# Reading a nanobody interface on a helix-turn-helix protein

The target is a DNA-binding helix-turn-helix protein from Capnocytophaga, and the sequence used here may be just one domain of it. The binder is a 125-residue nanobody. Both chains are numbered sequentially as shown, so nanobody positions do not follow a standard antibody scheme.

Target sequence: MKKYTNLEEATEKVDSVLTKIRKLRLAQQLSCEQMGDILGVDTTTYRRIENGQHRLRVETLITIAKALGTTIYSLLEEPNISHTLAEG

Starting nanobody: QVQLVETGGGLVQAGGSLRLSCAASGRPLSWYNMAWFRQAPGTEREFVALISRGGSTYYADSVKGRFVISRDNDKNMAYLQMNSLKSEDTAIYYCGAAYGLNEDLIDNEEMYFYWGQGTQVTVSS

Computed backbone of the complex, before any changes:
Amino acid sequence: MKKYTNLEEATEKVDSVLTKIRKLRLAQQLSCEQMGDILGVDTTTYRRIENGQHRLRVETLITIAKALGTTIYSLLEEPNISHTLAEG
Amino acid sequence: QVQLVETGGGLVQAGGSLRLSCAASGRPLSWYNMAWFRQAPGTEREFVALISRGGSTYYADSVKGRFVISRDNDKNMAYLQMNSLKSEDTAIYYCGAAYGLNEDLIDNEEMYFYWGQGTQVTVSS
């Protein structure tokens, strides 16, 4: 299995994490305003973070995971290929 | 950020009832899943009950059938009706607020971002 060897692979992983964050947020009916409130940023800034248009700091990721009732381990976990779309 | 203030604690005889209130200010209560925890001297905070933003309720086994959690978003208030009180219910009761809901973590105080300062409930025999 290929190991991550450069920043491009890490950036793609972050995009996958942000996709999971968006899905979890919507599943819990949390608004971008509520997420911004947790992080001390306005709604527009949160939207940019979630869309990959703003740097995602580790501290921010930890706080988001807590707010969504999950862990950063779960957000970083690769999905099983046979277990892909039903939870999406 | 939301500020939470508990009221309604006091001294009550076993078998009696008490209603706790949690007043929220600074943010709408409708943003949060709301919970009550309690802490007796020398113990860790113990989950009592949660009411989700959508109105679903969850209770610790020790209080099921005796306690009723509720919320009134228009008044920015959450409530804990405590009936058939026992001496082991004696504790400081705290309301807490969380954004997300994970049923596996509702009893974990780390899920909650905001806490009130607590109100004492004392049940005498």

The site on the target combines two stretches of chain. One runs from Q28 through the loop residue L30 to the helical residues E33, Q34, M35, D37 and I38. The other includes T63, K66, A67 and L68 in a helix, followed by G69 and T70 in a loop.

In the starting design, the nanobody's CDR1 meets target E33, Q34 and D37 through W31, while R27 forms a salt bridge with D37. In CDR2, R53 hydrogen-bonds to the backbone of target Q28, and CDR3 spans both stretches. Every structure and outcome described here is predicted by computation, and none has been measured. Each variant is built on, and compared with, the best design so far, called the parent.

## CDR3 against target I38

The first variant combines L105Y+Y112K+F113V in CDR3, and predicted affinity decreases sharply. In the parent, L105 only grazes target G69 and Y112 only grazes target K66, whereas F113 rests against target I38, K66 and A67. The variant cannot be placed reliably on the target, so its contacts are unknown. Shrinking F113 to valine could remove nonpolar packing, and a lysine near target K66 could be repelled, but neither effect is tested separately. The starting design remains the parent.

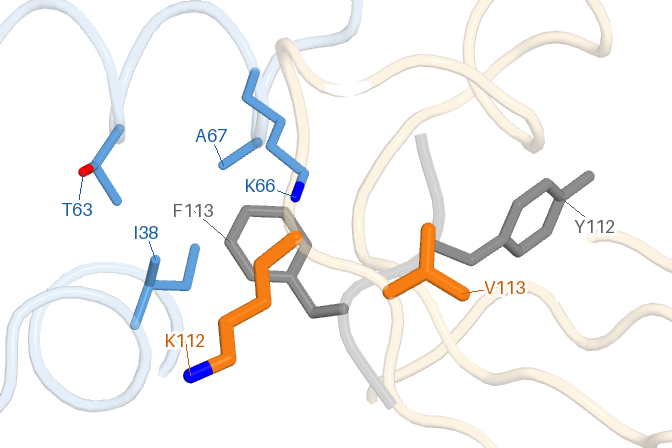
F113V and Y112K near target I38, T63, K66 and A67, with the variant laid onto the parent's pose, old side chains in gray, new ones in orange and target residues in blue. In every panel, a dashed line is a polar contact in that particular model; the text counts only contacts that most of the models share.

With Y99L, also in CDR3, predicted affinity increases greatly. The tyrosine lies against target L30, I38 and A67 and hydrogen-bonds to target D37. Leucine gives up that bond and the A67 contact, keeps L30 and I38, and adds target Q34 and M35. Elsewhere, nanobody Y114 comes to rest on I38, and nanobody W31 loses a backbone hydrogen bond to Q34. Leucine, methionine and isoleucine make this a largely nonpolar patch, and a compact, branched side chain probably fits it better than a long ring with a hydroxyl. Y99L is carried forward.

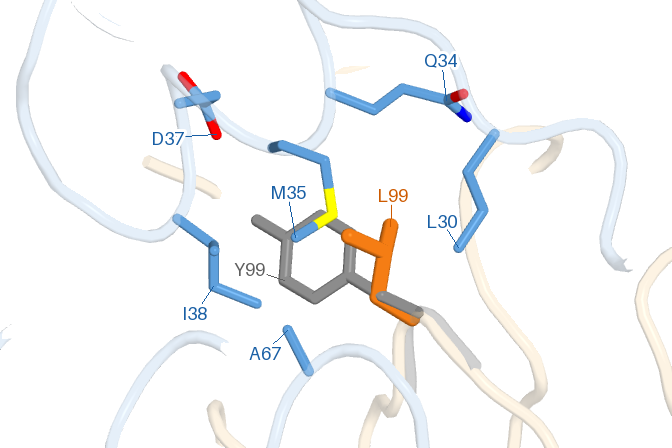
Y99L among target L30, Q34, M35, D37, I38 and A67.

## CDR3 along target K66 and G69

Next comes G54S+N102V+E110D, for which predicted affinity decreases. Position 54 in CDR2 makes no lasting target contact as either glycine or serine, and position 110 keeps its backbone hydrogen bond to target K66. The clearest local change is at 102, where asparagine touches target G69 and hydrogen-bonds to its backbone, and valine does neither.

The wider interface shifts too. Nanobody L99 leaves target Q34, and L101 loses its backbone bond to target Q28. New hydrogen bonds, from nanobody Q1 and Y32 to target D37 and from W31 to Q34, evidently do not compensate. The variant is dropped.

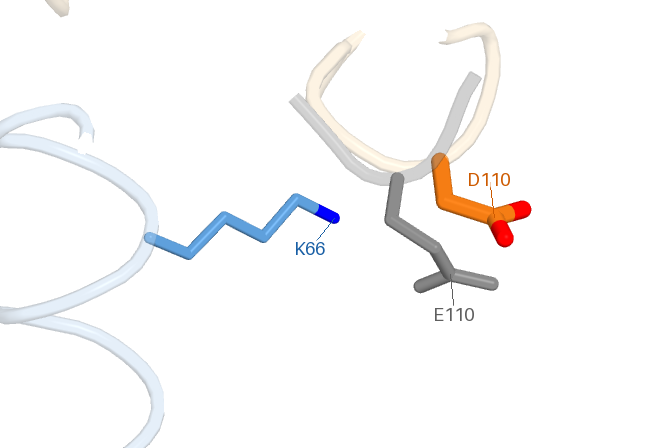
The E110D substitution beside target K66.

When N102V is made alone, predicted affinity again decreases. The contact with target G69 disappears, and the same gains and losses recur across the interface. This substitution is therefore enough to reproduce the behavior of the triple variant. Valine has no side-chain group that can hydrogen-bond, and its branching close to the backbone may also alter the shape of the loop. The parent keeps N102.

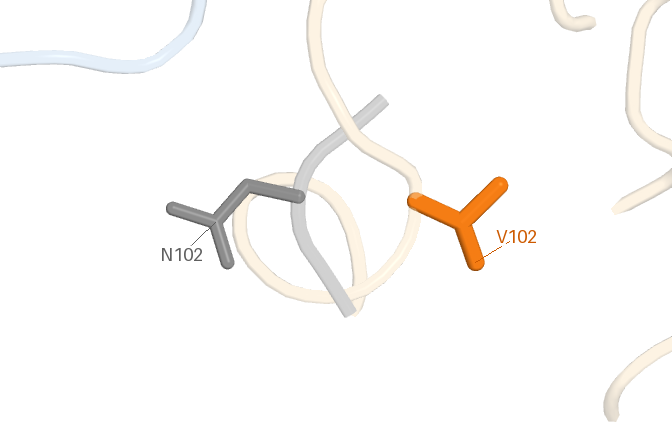
N102V, with the parent laid onto the variant's pose and no target residue near enough to be drawn.

N102W puts a large aromatic ring at the same position, and it too decreases predicted affinity. Despite its size, tryptophan finds no stable contact to replace those that asparagine makes with target G69. Nanobody L101 now leans on target Q28, M111 on target K66, and Q1 bonds to target D37, but L99 again loses Q34. Since both replacements disturb a residue three positions away, the small, polar asparagine may help set how CDR3 sits. Tryptophan is not kept.

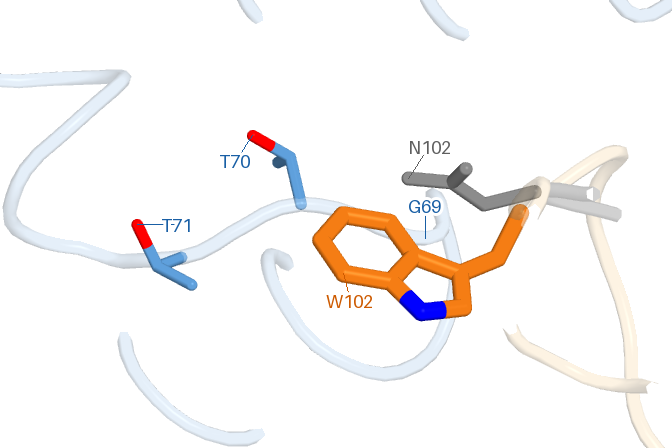
N102W near target G69, T70 and T71.

E110D on its own leaves predicted affinity essentially unchanged. Glutamate and aspartate both hydrogen-bond to target K66 through the nanobody's backbone, a contact that shortening the side chain need not disturb. The parent stays as it is.

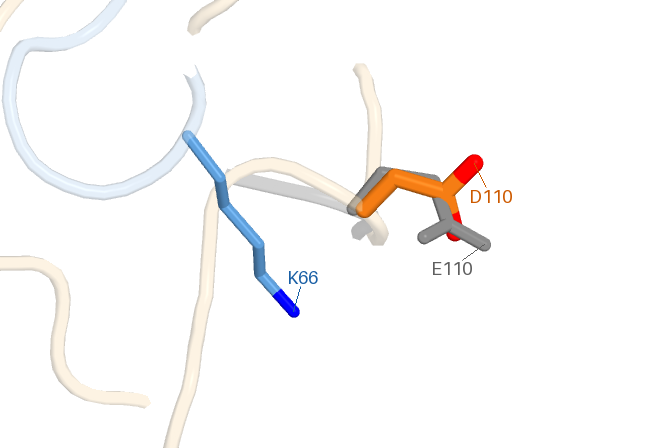
E110D next to target K66.

For D104G+E110D+Y112F, predicted affinity increases. The substituted residues show little change themselves: 104 has no stable target contact before or after, 110 keeps its bond to target K66, and 112 still just brushes K66. The differences appear in their neighbors. Nanobody L105 settles against target T70 and M111 against target G69, while N102 trades its earlier G69 contacts for a bond between the two backbones.

Glycine allows backbone angles that other residues disfavor, so it may let the loop reseat itself, and removing the tyrosine hydroxyl may also matter. E110D is neutral alone, but the gain cannot be assigned to any one substitution. All three enter the parent.

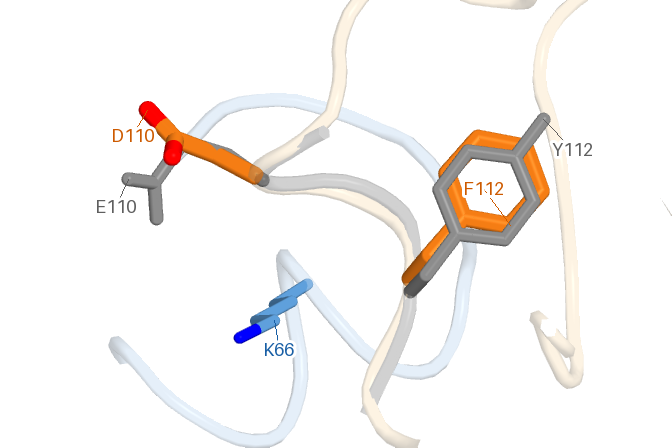
E110D and Y112F beside target K66.

## The contacts at target A67 and E33

The single substitution G100F brings a large decrease in predicted affinity. In the parent, the backbone of G100 hydrogen-bonds to the backbone of target A67, which draws CDR3 close to the target. With phenylalanine, no dependable binding arrangement emerges. A likely explanation is that such a close approach leaves no room for a ring, although the loop may also need glycine's flexibility. G100 stays.

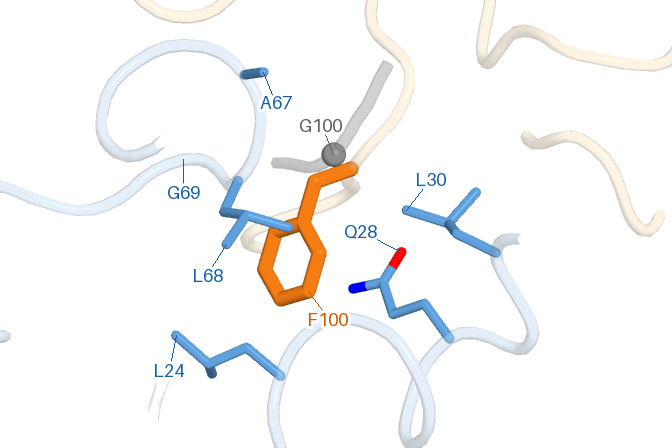
G100F amid target L24, Q28, L30, A67, L68 and G69.

In CDR1, W31R decreases predicted affinity. Tryptophan spreads across target E33, Q34 and D37, whereas arginine makes only a salt bridge to E33. A positive charge looks well matched to these acidic residues, but exposed salt bridges compete with water and often contribute little. The broad ring's packing appears to be worth more, and the parent retains it.

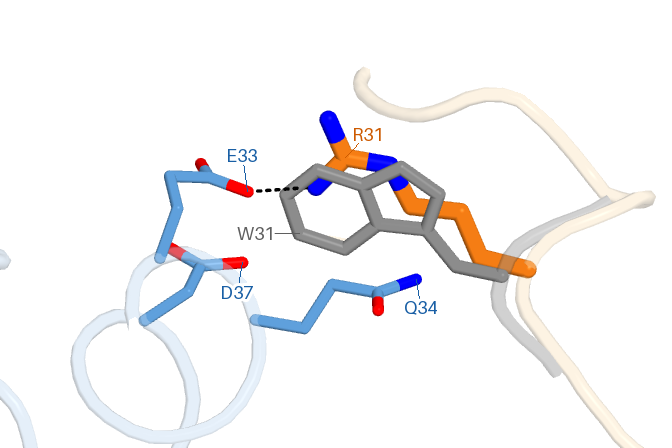
W31R facing target E33, Q34 and D37.

Back in CDR3, G100A+L101F+L105M gives a decrease in predicted affinity. Alanine preserves the backbone bond to target A67 and adds contact with target L68, and F101 preserves the backbone bond to target Q28. Methionine at 105 loses leucine's packing on target T70 and only skims G69. Nanobody N102 returns to its side-chain bond with G69, while Q1 and Y114 gain bonds to target D37.

A methyl group can thus be accommodated at 100, though perhaps at a cost. The lost T70 contact is another possible cause, and this variant cannot separate them. None of the three is kept.

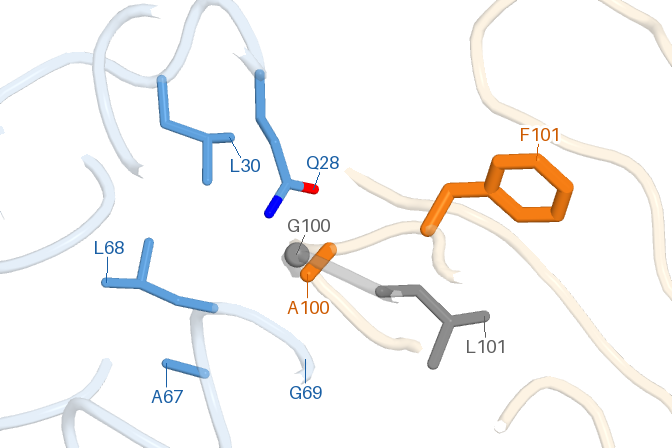
G100A and L101F near target Q28, L30, A67, L68 and G69.

## In and around nanobody position 99

With L99S+G100S+F113Y, predicted affinity decreases steeply. In the parent, L99 covers target L30, Q34, M35 and I38, G100 bonds to target A67, and F113 lies on target I38, T63, K66 and A67. The variant has no trustworthy modelled placement. Each substitution introduces a hydroxyl into a close or largely nonpolar contact, where burying it without a partner would be costly. That is a plausible reading of the combination, but it does not show which substitution matters most. The parent is unchanged.

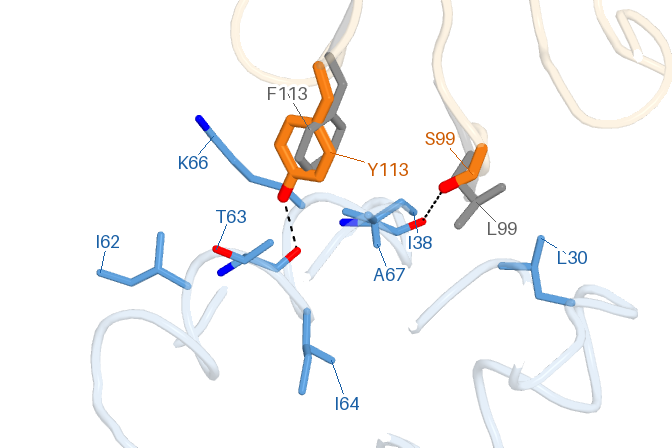
F113Y and L99S with target L30, I38, T63, K66 and A67 among the surrounding residues.

L99Y restores the starting residue, and the result is a large decrease in predicted affinity. Tyrosine recovers its hydrogen bond to target D37 and touches Q34, I38 and A67, but it misses the contacts leucine makes with target L30 and M35. Nanobody R27 also stops packing on D37, and N102 reverts to its earlier contacts with target G69. The exchange has now been made in both directions, in different backgrounds, and both comparisons suggest that nonpolar fit outweighs the hydrogen bond. Leucine remains.

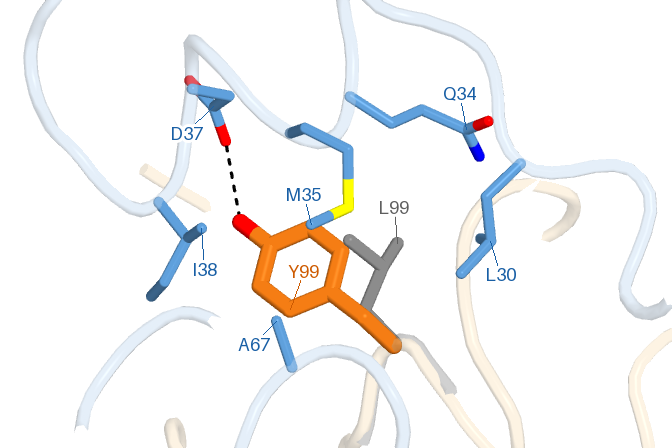
L99Y among target L30, Q34, M35, D37, I38 and A67.

One position earlier, A98R increases predicted affinity. Alanine makes no persistent target contact, and arginine only just reaches target G69, with no salt bridge. Around it, nanobody L99 adds packing on target A67 and F112 gains a backbone hydrogen bond to target K66, while N102 loses its backbone bond to G69. The arginine's own contact hardly explains the gain, which may come from an adjustment of CDR3. A98R joins the parent.

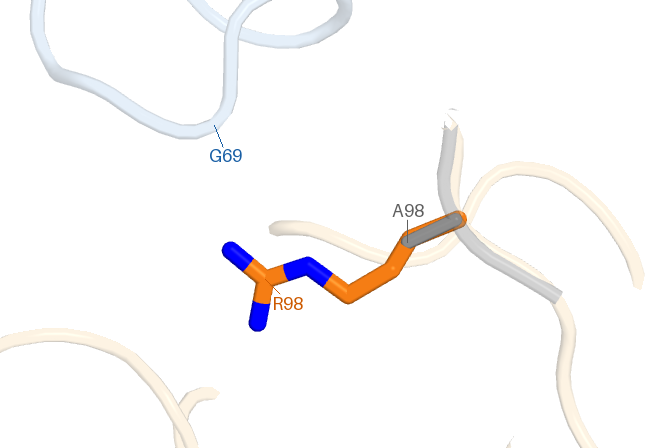
A98R near target G69.

## The CDR1 ring and the CDR3 backbone

W31Y keeps an aromatic residue in CDR1, and predicted affinity decreases. Tyrosine holds on to target Q34 but loses tryptophan's contacts with target E33 and D37. Together with the arginine result, this suggests that the position depends on the breadth of the double ring, which a single ring cannot match. W31 is retained.

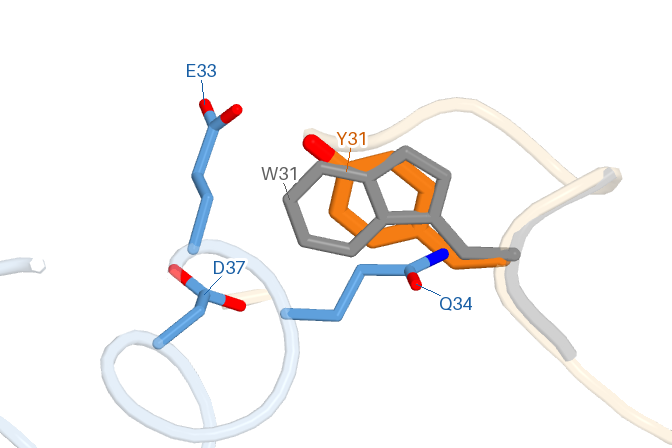
W31Y against target E33, Q34 and D37.

Predicted affinity holds about level with D110L. The backbone hydrogen bond to target K66 survives the exchange of an acidic side chain for a nonpolar one. Although an acid near a lysine might suggest a charge pair, the similar results for glutamate, aspartate and leucine imply that this side chain contributes little. The parent keeps D110.

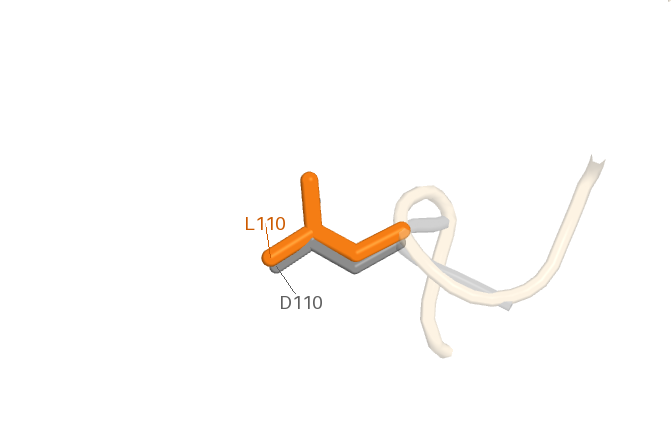
D110L, with no target residue close enough to be shown.

The combination Y58Q+G100V+F112W decreases predicted affinity by a wide margin. In the parent, Y58 in CDR2 has no lasting target contact, while G100 and F112 make backbone bonds to target A67 and K66, respectively. The variant's position on the target is too uncertain to interpret. Crowding by valine at 100 would agree with the G100F result, but the other substitutions may contribute. The variant is set aside.

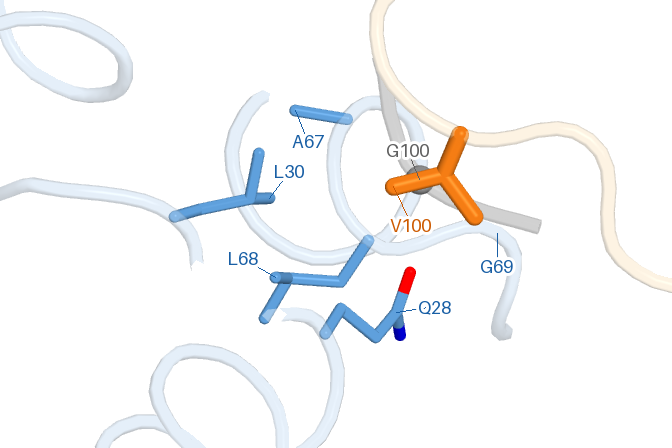
G100V surrounded by target Q28, L30, A67, L68 and G69.

L101I makes no appreciable difference to predicted affinity. Leucine and isoleucine both hydrogen-bond to target Q28 through the backbone, so moving the side chain's branch point seems to matter little. The parent keeps leucine.

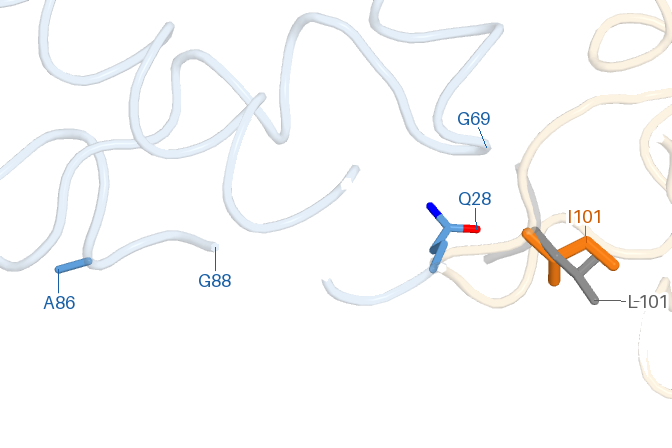
L101I near target Q28, G69, A86 and G88.

## The assembled interface

The best design carries A98R+Y99L+D104G+E110D+Y112F, all in CDR3. Its predicted affinity is far higher than that of the starting nanobody, and its interface is modelled with confidence.

Final nanobody: QVQLVETGGGLVQAGGSLRLSCAASGRPLSWYNMAWFRQAPGTEREFVALISRGGSTYYADSVKGRFVISRDNDKNMAYLQMNSLKSEDTAIYYCGARLGLNEGLIDNEDMFFYWGQGTQVTVSS

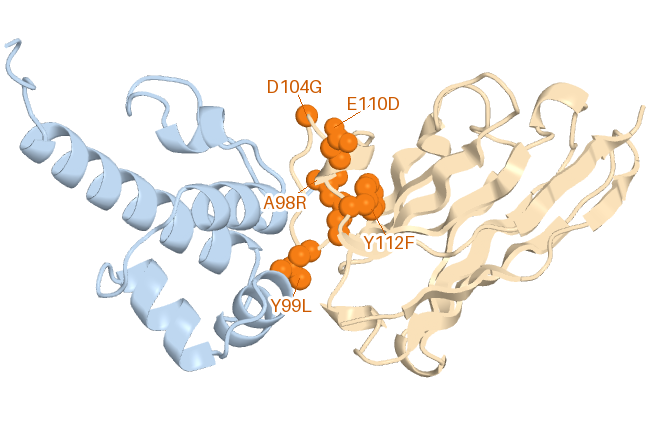
The whole final complex, with the target in pale blue, the nanobody in pale orange and the side chains that differ from the start as orange spheres.

## What this target wants from a binder

The predictions favor a compact, nonpolar side chain at nanobody position 99, where leucine covers target L30, Q34, M35, I38 and A67. They also favor tryptophan at 31, lying across target E33, Q34 and D37, and glycine at 100, whose backbone meets that of target A67. Nanobody F113 and Y114 complete the packing around target I38, and R27 pairs with target D37, although none of these is tested alone.

Nanobody positions 101, 110 and 112 bind through their backbones, and the single substitutions tried at 101 and 110 are tolerated. Arginine at 98 is favored, as is the combination of G104, D110 and F112, probably through the way they position CDR3. Asparagine at 102 is preferred to valine or tryptophan where tested, even though it has no stable target contact in the final design.

The models argue against bulk at nanobody position 100, a smaller ring at 31, and giving up close packing at 31 or 99 to gain a salt bridge or hydrogen bond.